# A nanobody against a DUF2116 family Zn-ribbon protein

The target is a bacterial DUF2116 family Zn-ribbon domain-containing protein.

Target sequence: MKGCLECGRELLGRCDKKYCSDGCRNSYNNRVHREEMEESRLINRILNNNRKILKGLIIAGRRSSTLLELSEKGFNFRYSTSFEMKKNRKVVIYCYNYSYIIGSKGIVYVAQKII

Starting nanobody, numbered sequentially along the chain: QVQLQESGGGLVQAGGSLRLSCAASGRTSIIFAVGWFRQAPGTEREFVAAIEWESGSTYYADSVKGRFTISIDKAKNTVYLQMNSLKPEDTAVYYCAAAVLTRYGEEYPYWGQGTQVTVSS

Folding the sequences together gives this model.
């Protein structure tokens, strides 16, 4: 049984038909687009919060923090905008225009990105 | 170049309030943020609070959150630090400092001379 992708109603006519109407086609496509954008908005919110935390450290004159302190401030280590492996095996993690390096003993070094 | 002048320091009883002012002059258009720092004898200088010049976003050390409020009057090029519920441990020389817009960011190249705050018990 072949049904409309949006409403589920039985489709009549061509065997390759996917929607019972232009209205259902538009509704389906709009909903799928909205769902994809919701995930992007969530990740952007996390990244912007991480950026605010790093900026706050820099503005306070700091060049380091700890994993614990960042975690307590709500920093989410799951997300970054990029990272790069330096030739001394250091991994520099970027959150927009800020960078951090996770060092030994839970120390995290923070800087503004220099290109 | 930027010049900073602190004022408003003095002697106050514990639990009292003071308002510090930091008047900026010179090339104030390059200021990115203004911060307050303090130093007690025998200690390292510590961050107190900062405000971003354009956005007004504020930052506080944990030791002063809820008690101190930083604000800006851009028309007067002046940053204020309202200090409430003062404790003897807040006794220090308070410095304002300006961070300027550079590609290397947020080092504080400009400092005032400091103003003494003394909180008696």
């Amino acid at each position: 049984m072949k049904g409309c992708l949006e409403c589920g109603r039985e489709l009549l006519g061509r065997c390759d038909k996917k929607y019972c109407s232009d209205g259902c086609r538009n509704s389906y496509n709009n909903r799928v687009h909205r769902e994809e954008m919701e995930e992007s908005r969530l990740i952007n919110r996390i990244l912007n919060n991480n950026r605010k935390i790093l900026k706050g450290l820099i503005i306070a004159g700091r060049r380091s923090s700890t994993l614990l302190e960042l975690s307590e401030k709500g920093f989410n280590f799951r997300y970054s905008t990029s990272f790069e492996m330096k030739k001394n095996r250091k991994v520099v993690i970027y959150c927009y225009n800020y960078s951090y390096i996770i060092g030994s003993k839970g120390i995290v070094y923070v800087a503004q990105k220099i290109i | 170049q930027v010049q900073l002048q602190e004022s408003g320091g003095g002697l106050v009883q514990a639990g009292g309030s003071l308002r510090l002012s930091c008047a900026a002059s010179g090339r104030t258009s390059i200021i990115f943020a203004v911060g307050w720092f303090r130093q007690a004898p025998g200690t390292e200088r510590e961050f107190v609070a900062a405000i971003e010049w354009e956005s007004g976003s504020t930052y506080y050390a944990d030791s002063v959150k809820g008690r101190f409020t930083i604000s800006i009057d851009k028309a007067k090029n002046t940053v204020y630090l309202q200090m409430n519920s003062l404790k003897p441990e807040d006794t220090a020389v308070y410095y304002c400092a300006a961070a300027v817009l550079t590609r290397y960011g947020e080092e504080y190249p400009y400092w005032g001379q400091g103003t003494q705050v003394t909180v008696s018990s």

Every structure and binding outcome here is computed, not measured.

## CDR2 and the target helix

Variant 1. In the starting nanobody, our first parent, Phe32 rests on target Ile59, Tyr59 on target Gly56 and Ile59, and Tyr104 on target Ile114. Is binding preserved, improved, or reduced following Phe32Tyr + Tyr59Leu + Tyr104Arg?

Prediction: Reduced. The variant cannot be placed reliably on the target, so we have no new contacts to read and cannot single out a culprit.

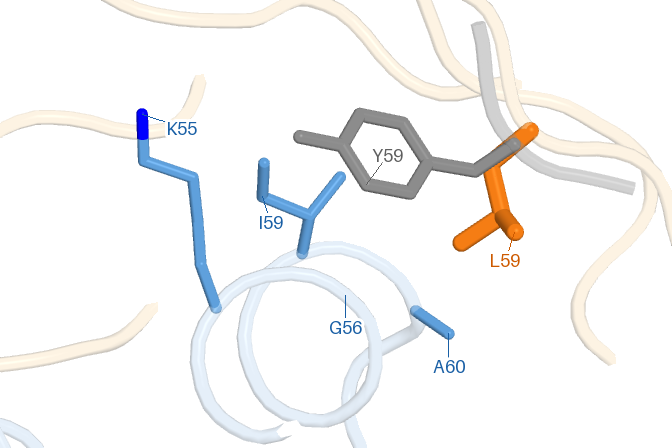
Tyr59Leu, with the old side chain in gray, the new one in orange, and target Lys55, Gly56, Ile59 and Ala60 in blue. Each close-up shows one of several predicted models, with close polar atoms joined by dashes; the text follows the consensus of the predictions, so the two can differ.

Variant 2. Take the same two binder tyrosines, one on the target helix and one on target Ile114. Does Tyr59Leu + Tyr104Ser disrupt association with the target?

Prediction: Yes, association is disrupted, again without a dependable structure. Both variants share Tyr59Leu, hinting that leucine substitutes poorly for a flat ring against the helix, but both also change position 104.

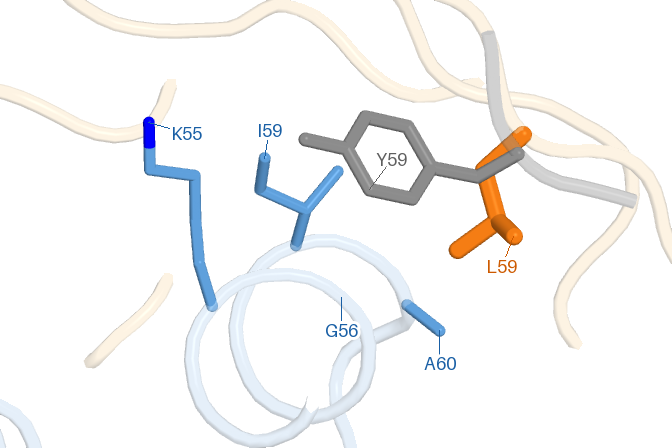
Tyr59Leu beside target Lys55, Gly56, Ile59 and Ala60.

Variant 3. Binder Phe32 contacts target Ile59, Glu52 forms a salt bridge with target Lys55, and Gly105 grazes target Gln112. Suppose Phe32Leu + Glu52Arg + Gly105Pro were introduced. What would happen to binding?

Prediction: It would probably weaken. No trustworthy arrangement emerges. Putting a positive arginine opposite a positive lysine is a plausible cause, though the other replacements may contribute.

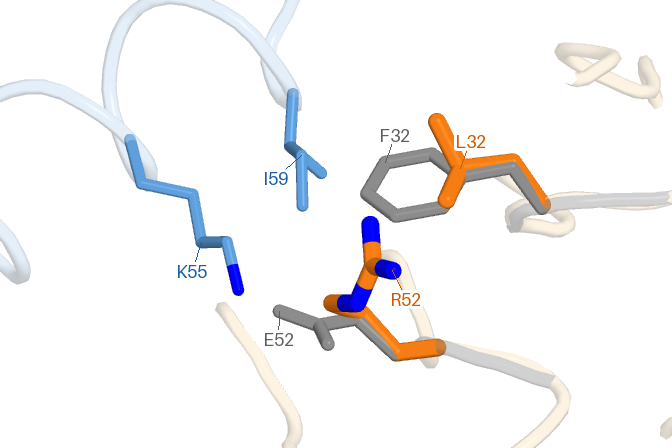
Glu52Arg and Phe32Leu near target Lys55 and Ile59, with the variant laid onto the parent's pose.

## CDR3 beside target Ile58 and Ile114

Variant 4. The parent is still the starting nanobody, whose CDR3 residue Glu106 lies against target Ile58. Is binding preserved, improved, or reduced following Glu106Leu?

Prediction: Improved. Leu106 also lies against target Ile58. Elsewhere, binder Tyr59 gains contact with target Lys55, while Phe32 eases off target Ile59. This replacement comes alone, so it earns the credit. Leucine probably makes a better neighbour for a hydrocarbon side chain than glutamate, whose charge is costly to shield from water. This variant becomes the parent.

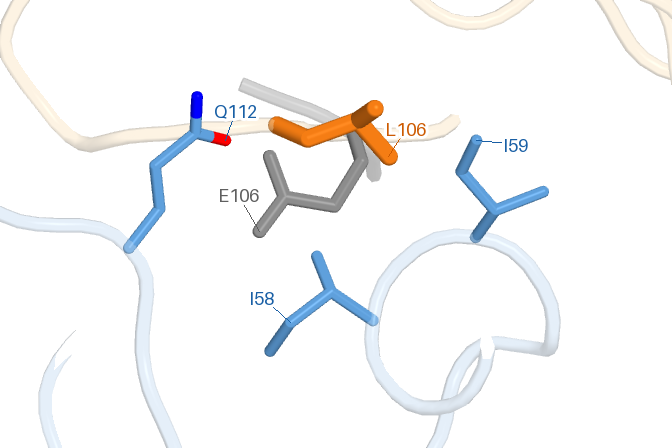
Glu106Leu beside target Ile58, Ile59 and Gln112.

Variant 5. Binder Val34 has no lasting contact with the target, and Tyr104 now only brushes target Ile114. Does Val34Ile + Tyr104Arg disrupt association?

Prediction: No, association is essentially unaffected. Neither new side chain engages the target steadily, although binder Phe32 returns to target Ile59. The ring at 104 appears dispensable in this parent. Neither replacement is carried forward.

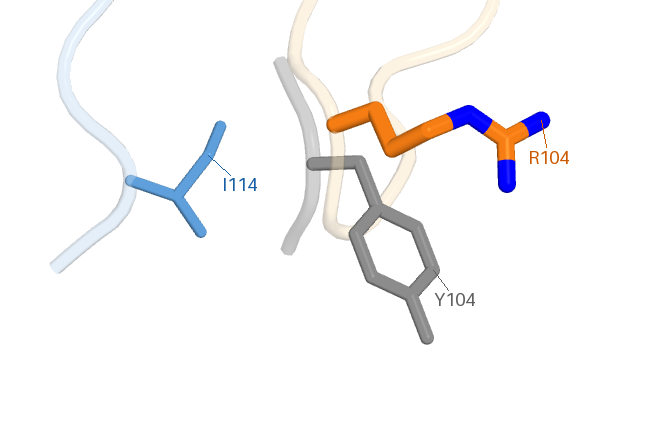
Tyr104Arg near target Ile114.

Variant 6. Binder Tyr59 covers target Lys55, Gly56 and Ile59, while Tyr104 and Gly105 skim target Ile114 and Gln112, respectively. Suppose Tyr59Pro + Tyr104Gly + Gly105Val were introduced. What would happen to binding?

Prediction: It would probably weaken greatly. The modelled complex is too uncertain to inspect. Proline removes the broad ring and restricts the backbone, which could spoil the surface facing the helix, but shifting the glycine could also reshape CDR3.

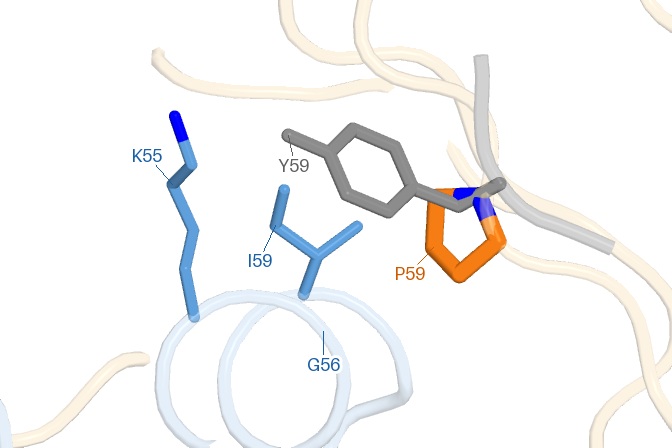
Tyr59Pro beside target Lys55, Gly56 and Ile59.

## Around target Lys55 and Ile59

Variant 7. In CDR1, Phe32 only just reaches target Ile59, and in CDR3, Ala99 makes no consistent target contact. Is binding preserved, improved, or reduced following Phe32Tyr + Ala99Met?

Prediction: Improved. Tyr32 hydrogen-bonds to target Lys55 and leans on target Ile59, and Met99 reaches target Ile58 and Ile59. Binder Leu106 gains packing against target Gln112, and Tyr108 against target Gly61. In exchange, binder Glu52 stops packing against target Ile59, and Tyr59 against target Lys55.

A hydroxyl for the lysine and a long, flexible, nonpolar chain for the isoleucines both make chemical sense, but we cannot divide the credit. Both replacements join Leu106 in the new parent.

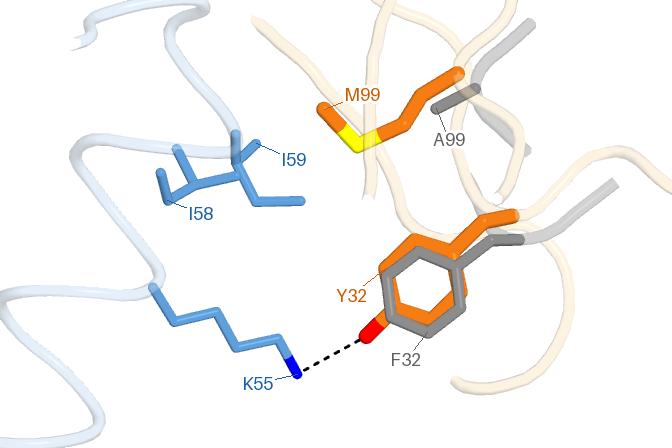
Phe32Tyr and Ala99Met beside target Lys55, Ile58 and Ile59.

Variant 8. Binder Glu52 pairs with the charge of target Lys55, and Tyr59 sits over target Gly56 and Ile59. Does Glu52Ser + Tyr59His disrupt association?

Prediction: Yes, severely. Ser52 finds no steady partner. His59 keeps contact with target Ile59, which framework Phe47 now also meets. Binder Tyr32 lets go of target Lys55 and Ile59, and Leu106 loses its backbone hydrogen bond to target Gln112. Removing the salt bridge and shrinking the ring together seem to unsettle the other loops too.

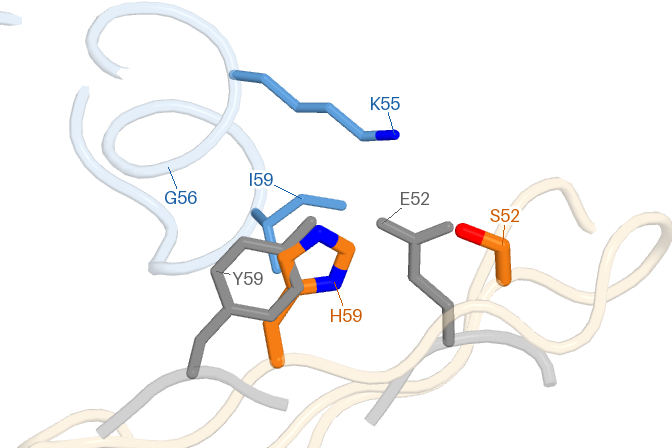
Tyr59His and Glu52Ser beside target Lys55, Gly56 and Ile59.

Variant 9. Binder Tyr32 engages target Lys55 and Ile59, Leu106 meets target Gln112, and Pro109 has no regular target partner. Suppose Tyr32Leu + Leu106Glu + Pro109Ala were introduced. What would happen to binding?

Prediction: It would probably weaken. Neither Leu32 nor Ala109 holds a target contact. Glu106 retains the packing and backbone hydrogen bond to target Gln112, and binder Tyr108 adds packing against target Ile59. The lost tyrosine contacts and the restored charge at 106 are both reasonable suspects.

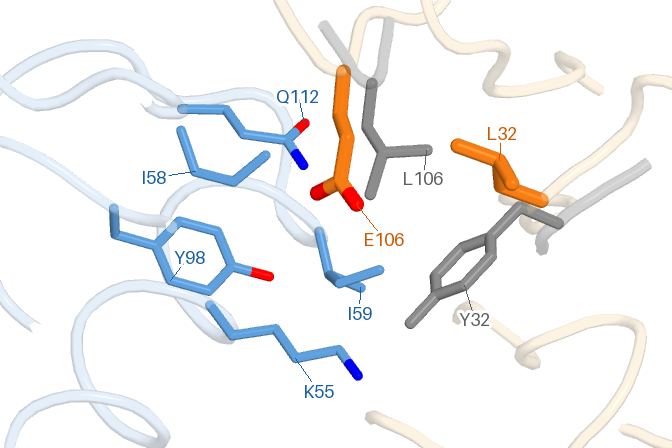
Leu106Glu and Tyr32Leu with target Lys55, Ile58, Ile59, Tyr98 and Gln112.

## CDR3 at the end of the target helix

Variant 10. Binder Tyr59 lies on target Gly56 and Ile59. Binder Tyr108 hydrogen-bonds to the backbone of target Ile59 and rests on target Gly61. Is binding preserved, improved, or reduced following Tyr59His + Tyr108Gly?

Prediction: Greatly reduced, with no reliable placement. Glycine leaves no side chain to supply the hydrogen bond or packing at 108. Still, His59 also appears in variant 8 and may share the blame.

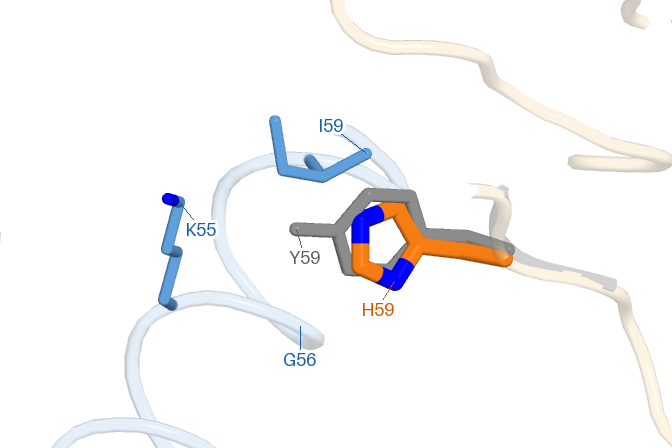
Tyr59His near target Lys55, Gly56 and Ile59, with the variant laid onto the parent's pose.

Variant 11. Binder Tyr104 grazes target Ile114, while Tyr108 engages target Ile59 and Gly61. Does Tyr104Arg + Tyr108Leu disrupt association?

Prediction: Yes, severely, and no convincing complex emerges. Since Arg104 is tolerated in variant 5, suspicion falls on Leu108, which is hydrophobic but has neither ring nor hydroxyl.

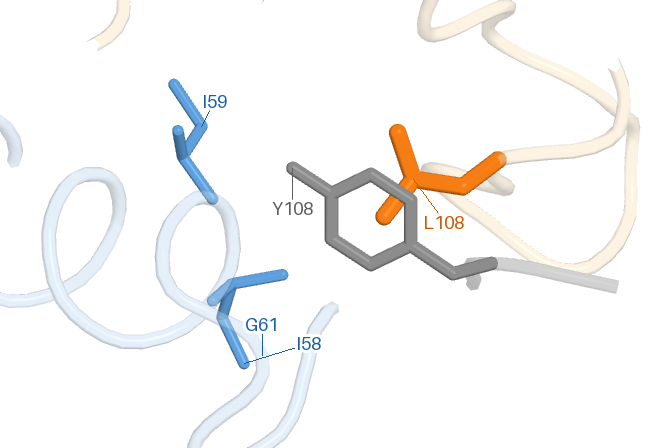
Tyr108Leu beside target Ile58, Ile59 and Gly61.

Variant 12. Binder Tyr32, Tyr59 and Tyr108 all meet target Ile59, and Tyr32 also hydrogen-bonds to target Lys55. Suppose Tyr32Trp + Tyr59Trp + Tyr108Trp were introduced. What would happen to binding?

Prediction: It would probably weaken sharply. We have no dependable contacts to examine, but aromatic character alone seems insufficient. Tryptophan is bulkier and places its hydrogen-bond donor differently, which at least one site may not accommodate.

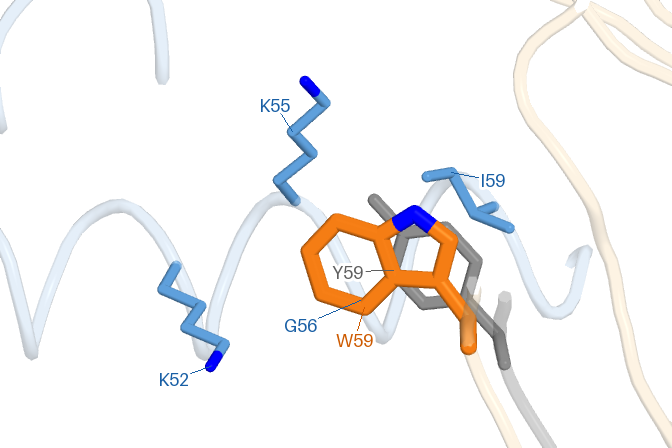
Tyr59Trp beside target Lys52, Lys55, Gly56 and Ile59.

Variant 13. Binder Gly105 skims target Gln112 and Ile114, Leu106 holds target Gln112 through packing and a backbone hydrogen bond, and Glu107 forms a salt bridge with target Arg63. Is binding preserved, improved, or reduced following Gly105Met + Leu106Gln + Glu107Gln?

Prediction: Reduced. Met105 only brushes target Ile114, and Gln107 scarcely reaches target Arg63. Gln106 lies against target Ile58 and Gln112 and hydrogen-bonds to the latter. The cost may come from surrendering the salt bridge with no packing in return at 107, or from making 106 polar.

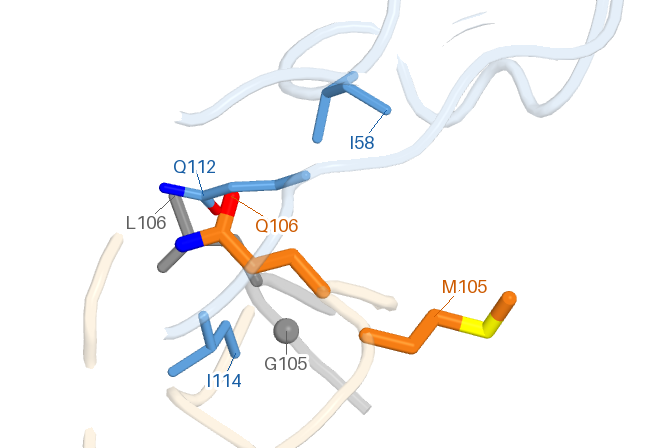
Leu106Gln and Gly105Met beside target Ile58, Gln112 and Ile114.

Variant 14. Consider binder Tyr108 again, bonded to the backbone of target Ile59 and lying over target Gly61. Does Tyr108Ile disrupt association?

Prediction: Yes, severely. The nanobody no longer has a credible position on the target, and this time a single replacement is responsible. The likely reason is that branched isoleucine provides neither tyrosine's hydrogen bond nor its flat face, although we cannot say which matters more.

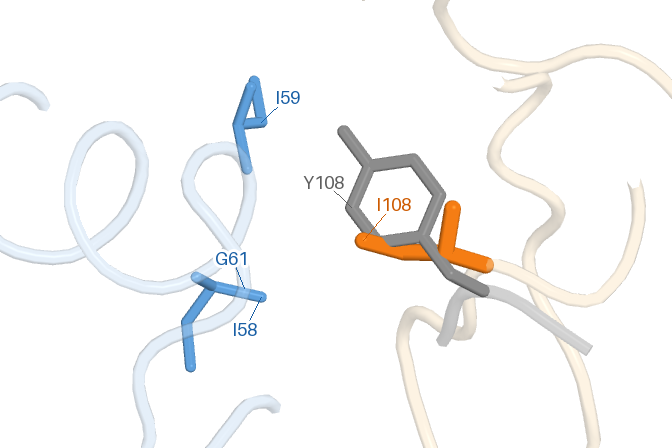
Tyr108Ile beside target Ile58, Ile59 and Gly61.

Variant 15. Binder Arg103 makes glancing contact with target Ile114, and the parent's Tyr108 still meets target Ile59 and Gly61. Suppose Arg103Tyr + Tyr108Ile were introduced. What would happen to binding?

Prediction: It would probably weaken greatly, with the structure again uncertain. Tyr108Ile is enough to account for this, and a tyrosine at 103 does not appear to compensate.

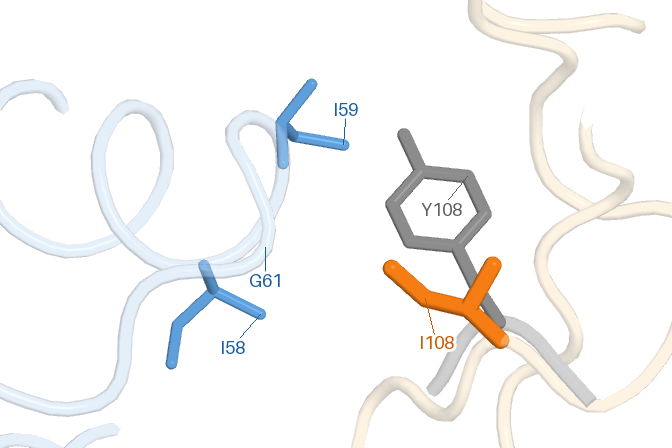
Tyr108Ile near target Ile58, Ile59 and Gly61, with the variant laid onto the parent's pose.

## The binder loops and the target's C-terminal tail

Variant 16. The parent remains variant 7, where Glu52 pairs with target Lys55, Gly105 grazes target Gln112 and Ile114, and Leu106 holds target Gln112. Is binding preserved, improved, or reduced following Glu52Arg + Gly105Ser + Leu106Arg?

Prediction: Greatly reduced. Arg52 merely brushes target Ile59, as Ser105 does target Ile114. Arg106 stretches across target Ile58, Gln112 and Ile114, hydrogen-bonding to the glutamine. Binder Tyr32 loses its hydrogen bond to target Lys55, and Tyr59 leaves target Gly56. Charge reversal at 52 is a likely contributor, consistent with variant 3, and the wider reach of Arg106 does not rescue the combination.

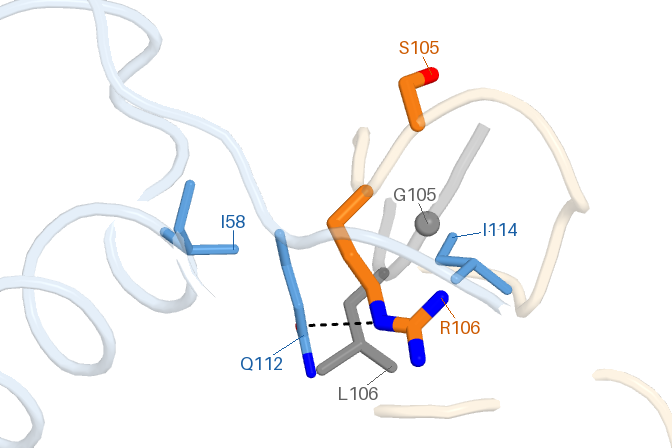
Leu106Arg and Gly105Ser beside target Ile58, Gln112 and Ile114.

Variant 17. In CDR1, Ser29 has no persistent contact with the target. Does Ser29Phe disrupt association?

Prediction: No, association is about the same. Phe29 finds no steady partner either, presumably because it sits too far from the target for added bulk to matter. The parent keeps its serine.

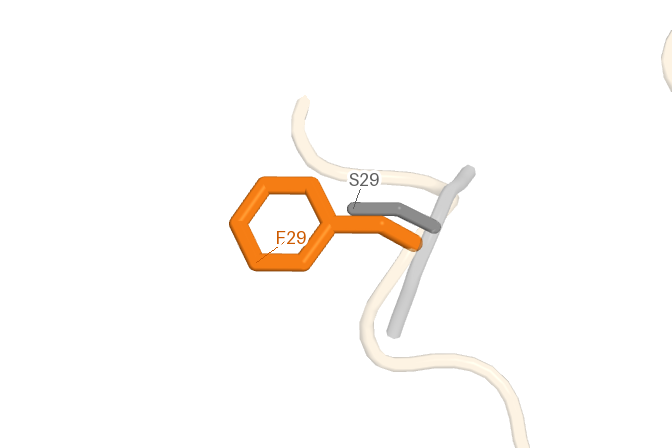
Ser29Phe, with no target residue close enough to be drawn.

Variant 18. Binder Ala33 just reaches target Ile59, Tyr104 skims target Ile114, and Glu107 forms its salt bridge with target Arg63. Suppose Ala33Val + Tyr104Gly + Glu107Trp were introduced. What would happen to binding?

Prediction: It would likely improve. Val33 presses against target Ile59, Trp107 lies on target Gly61 and Arg63, and Gly104 lightly touches target Ala111 and Lys113. Binder Phe47 gains contact with target Ile59 and Leu101 with target Ile115, while Leu106 makes a backbone-to-backbone hydrogen bond with target Gln112. Binder Tyr32 releases target Lys55 and Ile59, and Tyr59 releases target Gly56.

Valine may fill space by the helix, tryptophan's broad face may repay the lost salt bridge, and glycine may let CDR3 settle along the tail. None is tested alone, and all three pass into the new parent.

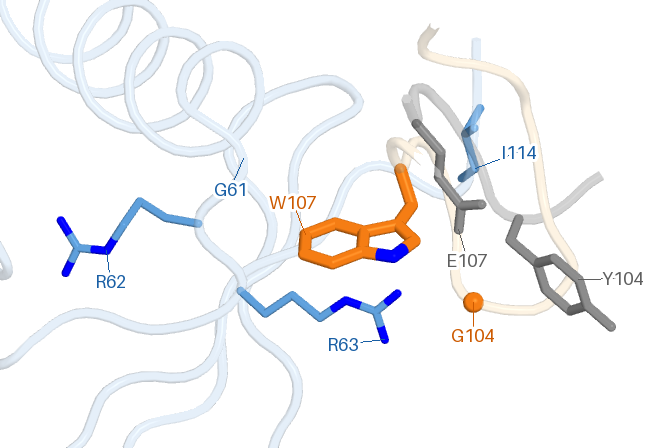
Glu107Trp and Tyr104Gly with target Gly61, Arg62, Arg63 and Ile114.

Variant 19. Binder Leu101 now rests on target Ile115. Is binding preserved, improved, or reduced following Leu101Asp?

Prediction: Reduced. Asp101 contacts target Ile114 instead. A short, charged side chain probably suits these isoleucines less well than leucine does, so the contact it makes is worth less. Leu101 stays.

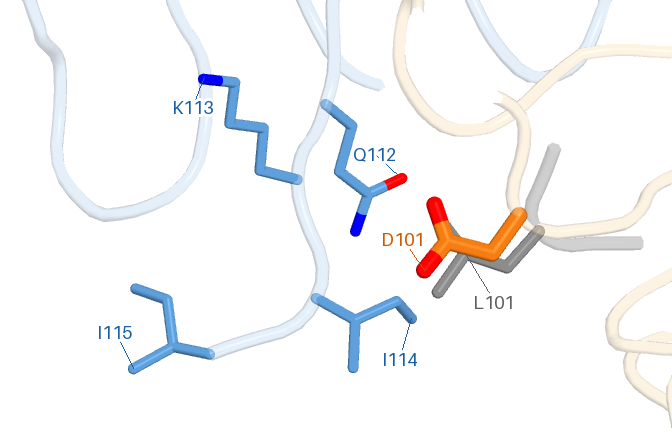
Leu101Asp beside target Gln112, Lys113, Ile114 and Ile115.

## The whole interface

The best design is variant 18, predicted to bind far better than the starting nanobody and modelled with a confident interface. It carries Phe32Tyr + Ala33Val + Ala99Met + Tyr104Gly + Glu106Leu + Glu107Trp.

Final sequence: QVQLQESGGGLVQAGGSLRLSCAASGRTSIIYVVGWFRQAPGTEREFVAAIEWESGSTYYADSVKGRFTISIDKAKNTVYLQMNSLKPEDTAVYYCAAMVLTRGGLWYPYWGQGTQVTVSS

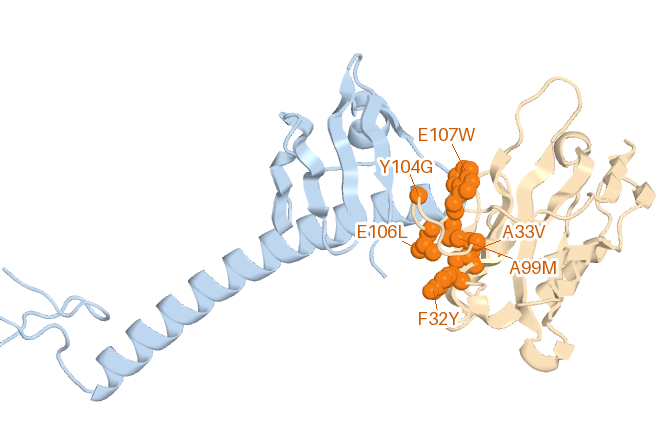
The final complex, with the target in pale blue, the binder in pale orange, and side chains that differ from the start as orange spheres.

So what does this target want? The predictions favor a nonpolar surface around target Ile58, Ile59 and Ala60, supplied by binder Val33, Met99 and framework Phe37 and Phe47. Their clearest preference is for tyrosine at binder position 108, hydrogen-bonded to the backbone of target Ile59 and covering target Gly61. They also favor keeping binder Glu52 for its salt bridge to target Lys55, and Tyr59, which ends up hydrogen-bonded to that lysine while resting on target Ile59. The evidence at 52 and 59 comes only from combined replacements.

Along the target's tail, the predictions favor leucine over an acidic residue at binder positions 101 and 106, beside target Ile115 and Gln112, respectively. Binder Tyr32 also ends up against target Ile115. Tryptophan at 107, over target Gly61 and Arg63, is favored in company with Val33 and Gly104, and position 104 seems not to need a ring.

The predictions argue against trading binder Tyr108 for glycine or an aliphatic side chain, and against combinations that remove the negative charge at 52, replace Tyr59, or make 106 polar. Added bulk where the target is out of reach, as at position 29, is expected to gain little.